Nanobody replacements against UPF0102 protein FJZ97_07270

A histidine near the C-terminus marked the site on the target, UPF0102 protein FJZ97_07270 from Chloroflexota, whose sequence here may be a single domain. All structures and outcomes were computed, and nothing was measured.

Target: MSPPSLGAWGEARAREHLLAQGYTLLASNWRCREGELDLVAEIEGTLVFVEVKTRRSTAYGRPEEAISARKARHLVQAALSYLEASQVADRDWRVDVIAITAARGPRLVQLEHFVDALHGERA

Starting nanobody: QVQLQESGGGLVQAGGSLRLSCAASGNLSRFFGLGWYRQAPGKEREFVAGIVLRIPQYADSVKGRFTISRDNAKNTVYLQMNSLKPEDTAVYYCAAHDVSNDDPYWGQGTQVTVSS

A model of the two together, with the target as the first chain:
Amino acid sequence: MSPPSLGAWGEARAREHLLAQGYTLLASNWRCREGELDLVAEIEGTLVFVEVKTRRSTAYGRPEEAISARKARHLVQAALSYLEASQVADRDWRVDVIAITAARGPRLVQLEHFVDALHGERA
Amino acid sequence: QVQLQESGGGLVQAGGSLRLSCAASGNLSRFFGLGWYRQAPGKEREFVAGIVLRIPQYADSVKGRFTISRDNAKNTVYLQMNSLKPEDTAVYYCAAHDVSNDDPYWGQGTQVTVSS
Repeated sequence: MSPPSLGAWGEARAREHLLAQGYTLLASNWRCREGELDLVAEIEGTLVFVEVKTRRSTAYGRPEEAISARKARHLVQAALSYLEASQVADRDWRVDVIAITAARGPRLVQLEHFVDALHGERA
Repeated sequence: QVQLQESGGGLVQAGGSLRLSCAASGNLSRFFGLGWYRQAPGKEREFVAGIVLRIPQYADSVKGRFTISRDNAKNTVYLQMNSLKPEDTAVYYCAAHDVSNDDPYWGQGTQVTVSS
């Protein structure tokens, strides 16, 4: 069996982070016609759709990889499809982004959790 | 219905600075992406800077010189443009991306002219 891809490794780190923060994991790699959801989680009654971005770092790091508007639209469309398919359209929900920077090995250098990434500013 | 109104354009000498503003009539929190595009005469409209899922993004040609930001209390998106060059001359458009449409909502545009 080949080693996991960097993306799969990063998703594992994100799952560990979410569990440590008290989230319940509901799904991974959920697919629909409009797009794909990396992770679906829940905390305190709120559904959380998580996009995981993993990139390599050098000794000085690299800029965080951007999320295109098209990809973001497909992510949000997939989230709405999940809500409809799971008959939970009335539940509170949000989209989070987890950005992971990995050194060789791979080794976790940085994990940033952007809570409620659609709105930009949160208390 | 969302209306976007740009302001802050004008004539500036190379090396100078301008700050563009884009005021929205609706709540900015409904949009997954907010950004600035520009169109020079005879060219296609091109991406300049945006905030997508709270992550700022910049075209390579403006990195280090331009900064995008938002003020949710004022429903306004800003583009701070420093170290301006003649090649930055264009009409600058504000854009807001909603899930319901393939195309964003556009403002009317504001002219930026950078003299050498």

Numbering ran sequentially along each chain, without an antibody scheme. The binder's CDR2 initially lay against target I67, V97 and the tail leading to that histidine, H119, while CDR1 and CDR3 met the helix bearing A69, R73 and V76. Each round made replacements in the parent, the best design so far.

Round 1. Given F31I in CDR1, the binder was predicted to bind worse. The phenylalanine had only grazed target L118, and the variant could not be placed reliably, so contacts did not explain the loss. The parent stayed.

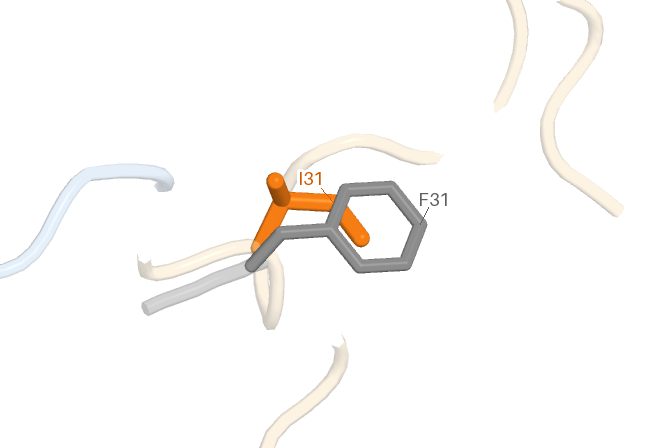
Binder F31I, with no target residue near enough to draw; close-ups show old side chains in gray, new ones in orange and target residues in blue. Only one of the repeated predictions is pictured each time, with dashes for its possible hydrogen bonds; a bond that most other predictions lack is treated as absent in the text.

Round 2. Modelling L53P and R54L in CDR2 with D102G in CDR3 suggested far poorer binding. Binder L53 had nestled among target I67, A72, V97, A117 and L118, R54 had hydrogen-bonded to the tail's backbone, and D102 had formed a salt bridge with target R73. No dependable pose emerged, and no single replacement could be blamed. The parent stayed.

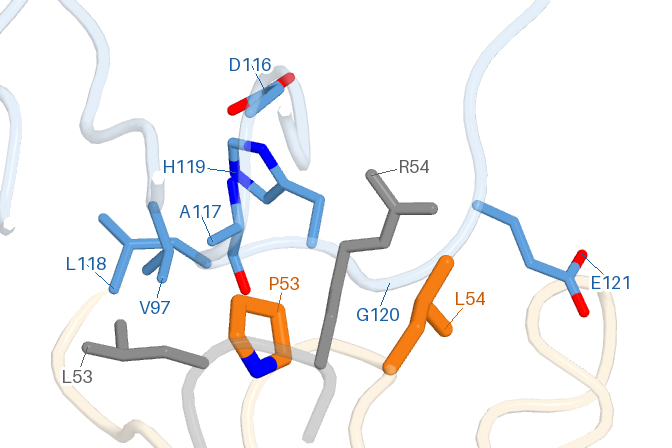
L53P and R54L laid onto the parent's pose, near target V97 and D116 to E121.

Round 3. With F32Q in CDR1, the binder's computed binding was far worse. The ring had rested on target helix residues A69, A72 and R73, and the variant's placement was uncertain. Polar glutamine probably made a poor cover for the alanines. The parent stayed.

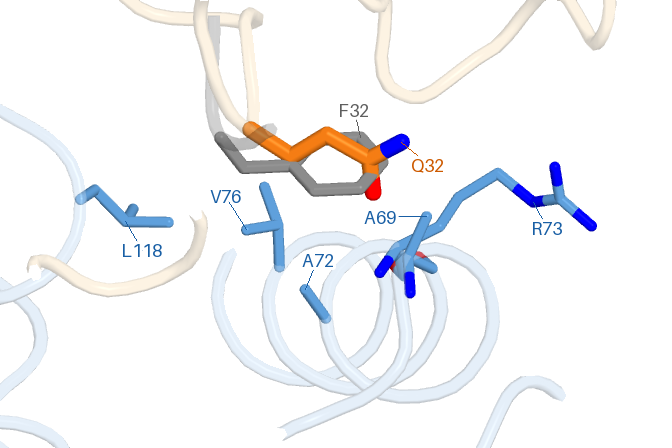
F32Q beside target A69, A72, R73 and V76.

Round 4. Given R30L in CDR1, the binder was expected to bind far better. Arginine had held no stable contact, whereas leucine settled against target L80 and W93, probably burying a hydrophobic patch ill suited to a charge. Binder R54 also reached target F114, while S29 lost its packing with H119 and L53 with V97. This became the parent.

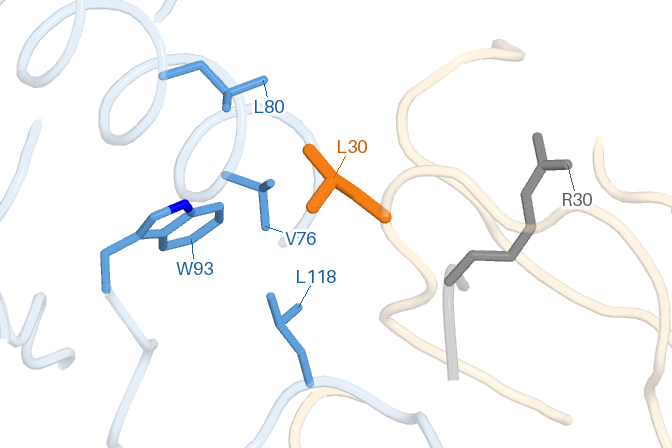
R30L beside target V76, L80 and W93.

Round 5. Modelling S29Y and F31I in CDR1 with R54G in CDR2 suggested roughly unchanged binding. Unlike serine, tyrosine hydrogen-bonded to target W93 and lay against it and R122. I31 preserved the contacts with target H119. G54 gave up packing with target F114 and A117 and a hydrogen bond to V115, but bonded to A117 backbone to backbone. Gains and losses may have cancelled. The parent stayed.

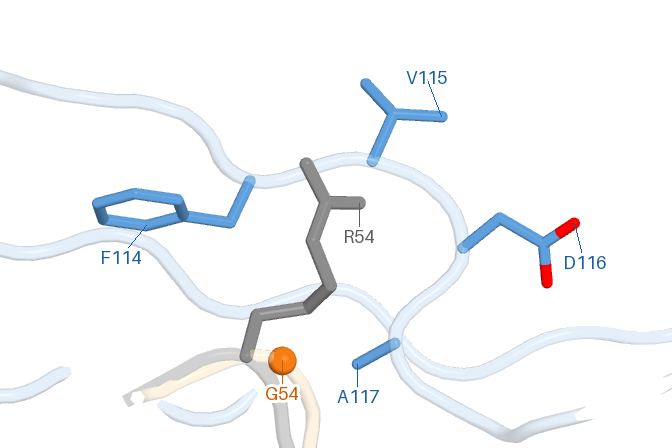
R54G beside target F114 to A117.

Round 6. With F32M in CDR1 and I51V and R54N in CDR2, the binder was predicted to bind worse. Methionine held target A72 and R73 but not A69, valine lost a faint touch on H119, and asparagine retained only A117. Thinner packing was a possible cause, though no replacement was isolated. The parent stayed.

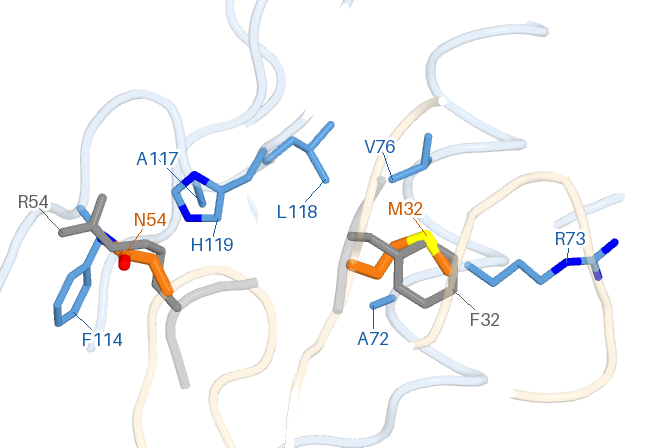
F32M and R54N near target A72, R73, F114 and A117.

Round 7. Given L53T in CDR2, the binder was expected to bind far worse. Leucine had sat among target I67, A72 and A117, and the variant found no trustworthy pose. Shorter and partly polar, threonine probably could not fill this hydrophobic hollow. The parent stayed.

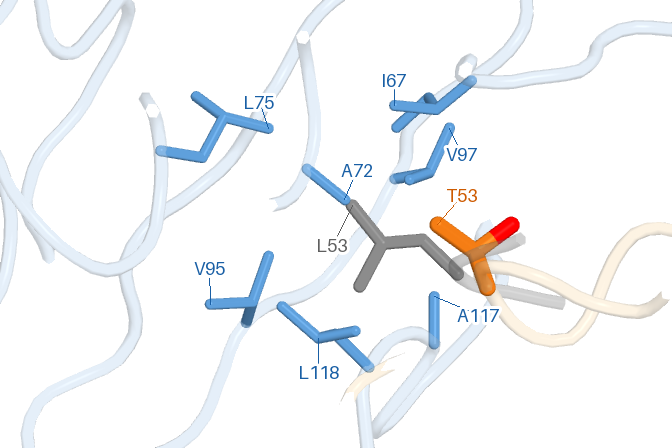
L53T among target I67, A72, V97 and A117.

Round 8. Modelling G33H in CDR1 suggested far poorer binding. Glycine had just brushed target H119, and the variant's position was unresolved. The loop may have needed glycine's small size or backbone freedom, though contacts could not show this. The parent stayed.

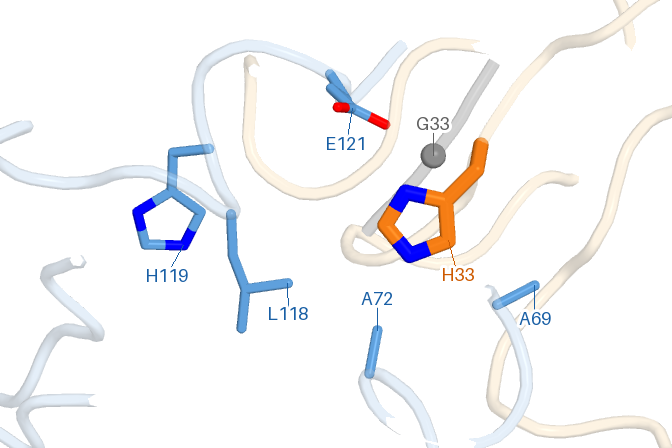
G33H near target A72, L118 and H119.

Round 9. With S29Y alone, the binder was predicted to bind better. Serine had made no lasting contact, while tyrosine hydrogen-bonded to target W93 and leaned on R122, probably thanks to its longer reach. Binder F32 gained target V76, and H97 left A69. This became the parent, and it suggested that the other replacements in round 5 had together offset a benefit.

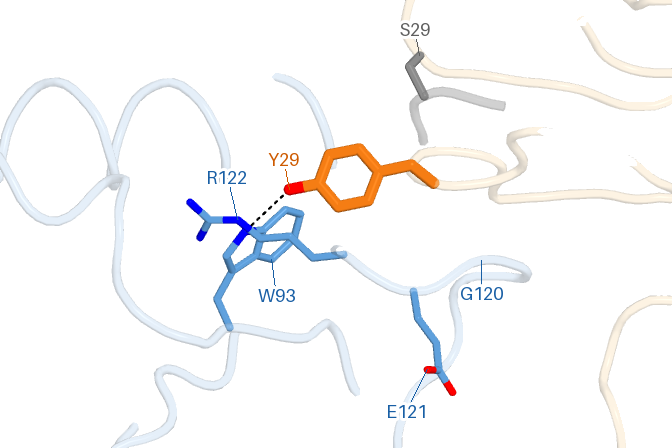
S29Y beside target W93 and R122.

Round 10. Given F31I on this new parent, the binder was expected to bind worse. Isoleucine kept the backbone hydrogen bond with target H119 and added packing there, and binder L53 gained L118. However, binder F32, I55 and V99 lost target V76, I67 and L80 respectively, which may have cost more. The parent stayed.

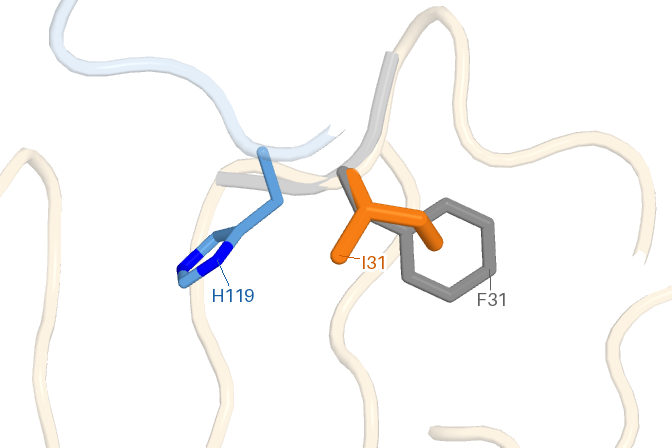
F31I beside target H119.

Round 11. Modelling V99Q in CDR3 suggested poorer binding. Valine had covered target V76, Q77 and L80, with a backbone hydrogen bond to R73. Glutamine packed only with V76, and its backbone bonded to Q77 instead. New CDR1 contacts with target E121 and A123 apparently did not repay the lost hydrophobic cover. The parent stayed.

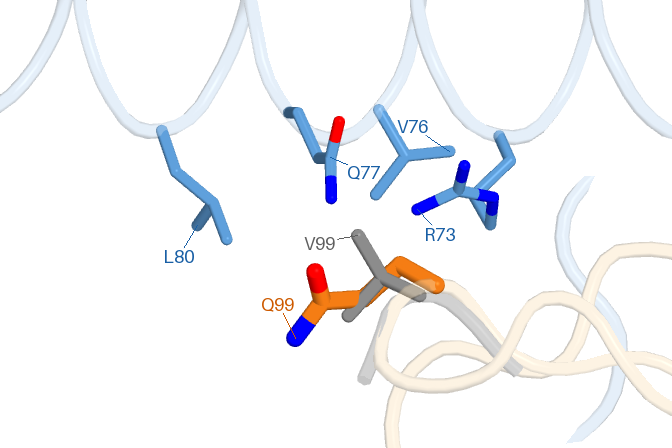
V99Q beside target R73, V76, Q77 and L80.

Round 12. With L34V in CDR1 and I55V and Q57E in CDR2, the binder's computed binding was far worse. V34 no longer reached target H119, V55 kept V97 but lost I67 and F114, and E57 lost the hydrogen bond to the I67 backbone. Valines are shorter, and glutamate cannot donate a side-chain hydrogen bond, so each may have contributed. The parent stayed.

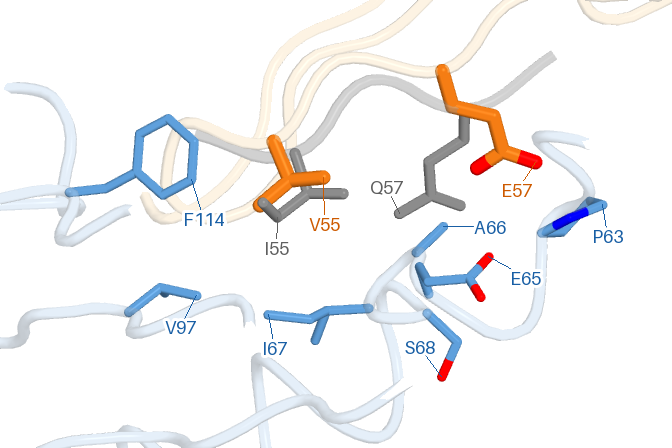
I55V and Q57E near target A66, I67, V97 and F114.

Round 13. Given F31I in CDR1, R54A in CDR2 and D102P in CDR3, the binder was predicted to bind better. I31 added packing with target H119, and the backbones of binder L34 and I51 gained hydrogen bonds to it. A54 still met target F114 and A117 but lost the bond to V115, and P102 gave up the R73 salt bridge. F31I alone had fared worse on this parent, so the gain presumably required one or both of its companions. This became the parent.

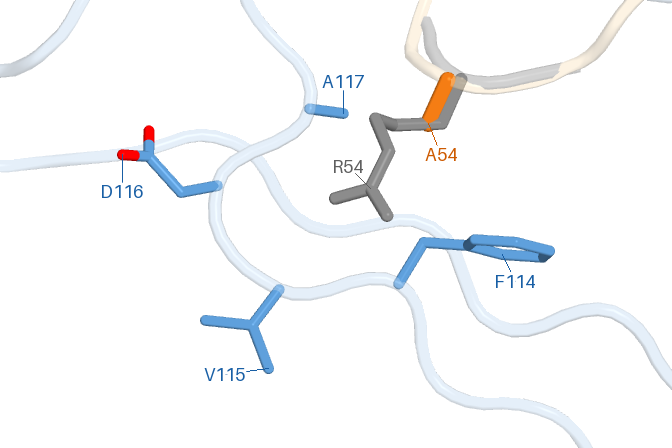
R54A beside target F114 to A117.

Round 14. Modelling L34M in CDR1 suggested essentially unchanged binding. Methionine, similarly sized and nonpolar, still touched target H119, though the backbone hydrogen bond disappeared. In the binder's framework, K74 lost H119 while R70 gained contacts along target D116 to L118, perhaps an even trade. The parent stayed.

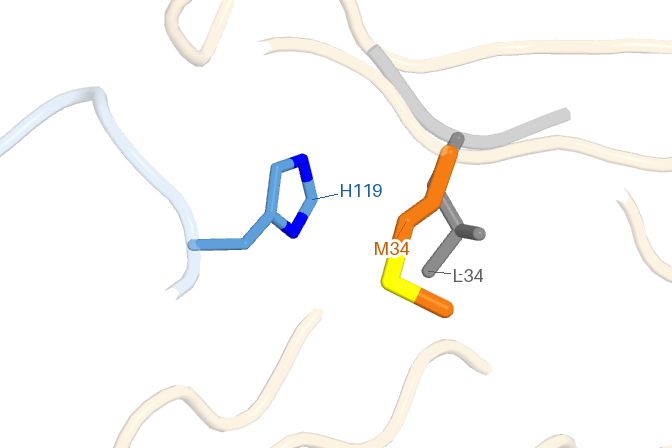
L34M beside target H119.

Round 15. With L30Y and L34V in CDR1 and Q57L in CDR2, the binder was predicted to bind worse. Y30 still met target L80 and W93, and L57 still met A66. V34 touched target H119 without the backbone hydrogen bond, and binder K74 lost hold of H119 and G120. Similar losses had been tolerated in round 14, so contacts left the decline unexplained. The parent stayed.

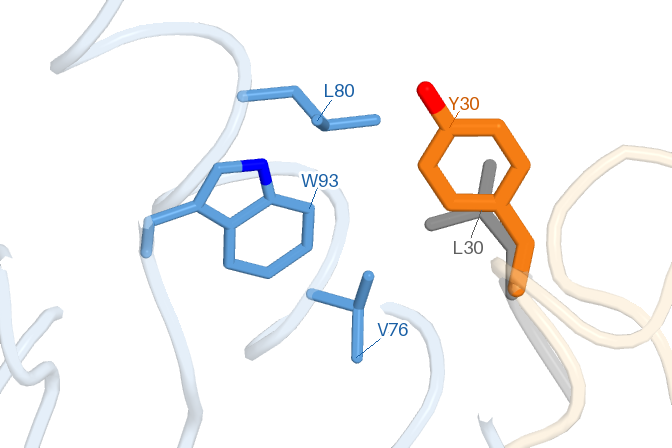
L30Y beside target V76, L80 and W93.

Round 16. Given L28N in CDR1, L53W in CDR2 and D98H in CDR3, the binder was expected to bind far worse. N28 only skimmed target G120, where leucine had packed, and H98 lost a backbone hydrogen bond to target R73. W53 additionally reached target L75, V95 and V97, but the pose shifted, parting binder L30 from W93 and F32 from R73. Tryptophan may have overfilled the hollow, though it was not tried alone. The parent stayed.

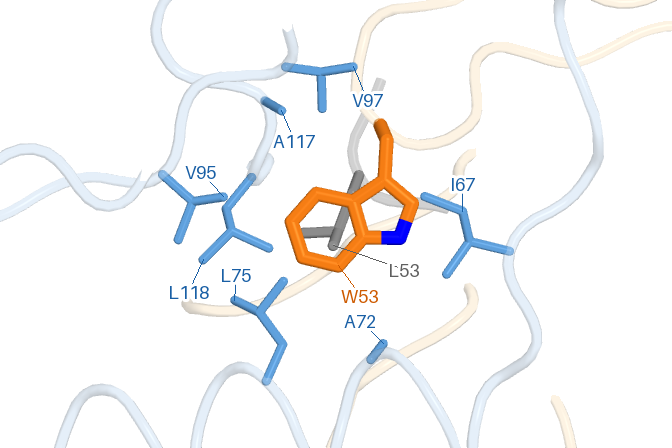
L53W among target I67, L75, V95, V97 and L118.

The best design came from round 13 and carried S29Y, R30L, F31I, R54A and D102P. Its interface was modelled with confidence, and its predicted binding was far better than the starting design's.

Final nanobody: QVQLQESGGGLVQAGGSLRLSCAASGNLYLIFGLGWYRQAPGKEREFVAGIVLAIPQYADSVKGRFTISRDNAKNTVYLQMNSLKPEDTAVYYCAAHDVSNPDPYWGQGTQVTVSS

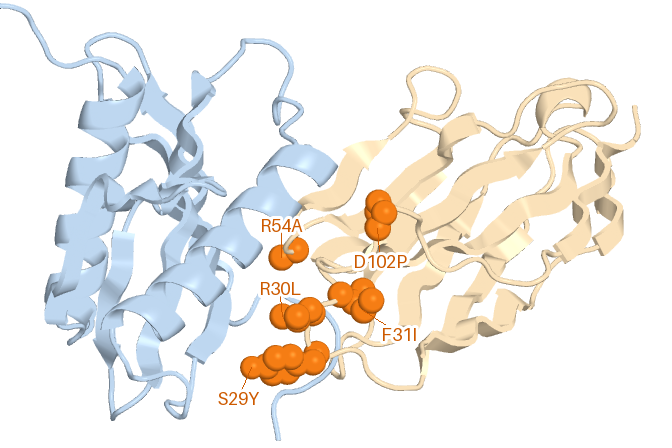
The final complex, target in pale blue and binder in pale orange, with side chains that differ from the start as orange spheres.

For this target, the predictions favored mostly nonpolar side chains of the fitting size: binder L30 on target L80 and W93, aromatic F32 on the helix, L53 in the hollow by I67 and A72, and V99 on V76. Binder Y29 added a hydrogen bond to target W93, and I55 covered I67, V97 and F114. Target H119 was held by binder I31, L34, I51 and framework R70 and K74, with methionine tolerated at 34. The CDR3 backbone bonded to target R73, whose salt bridge was dispensable in the final combination.

The predictions argued against arginine at binder position 30, glutamine at 32 or 99, threonine at 53 and histidine in place of G33. They favored I31 only alongside A54 and P102.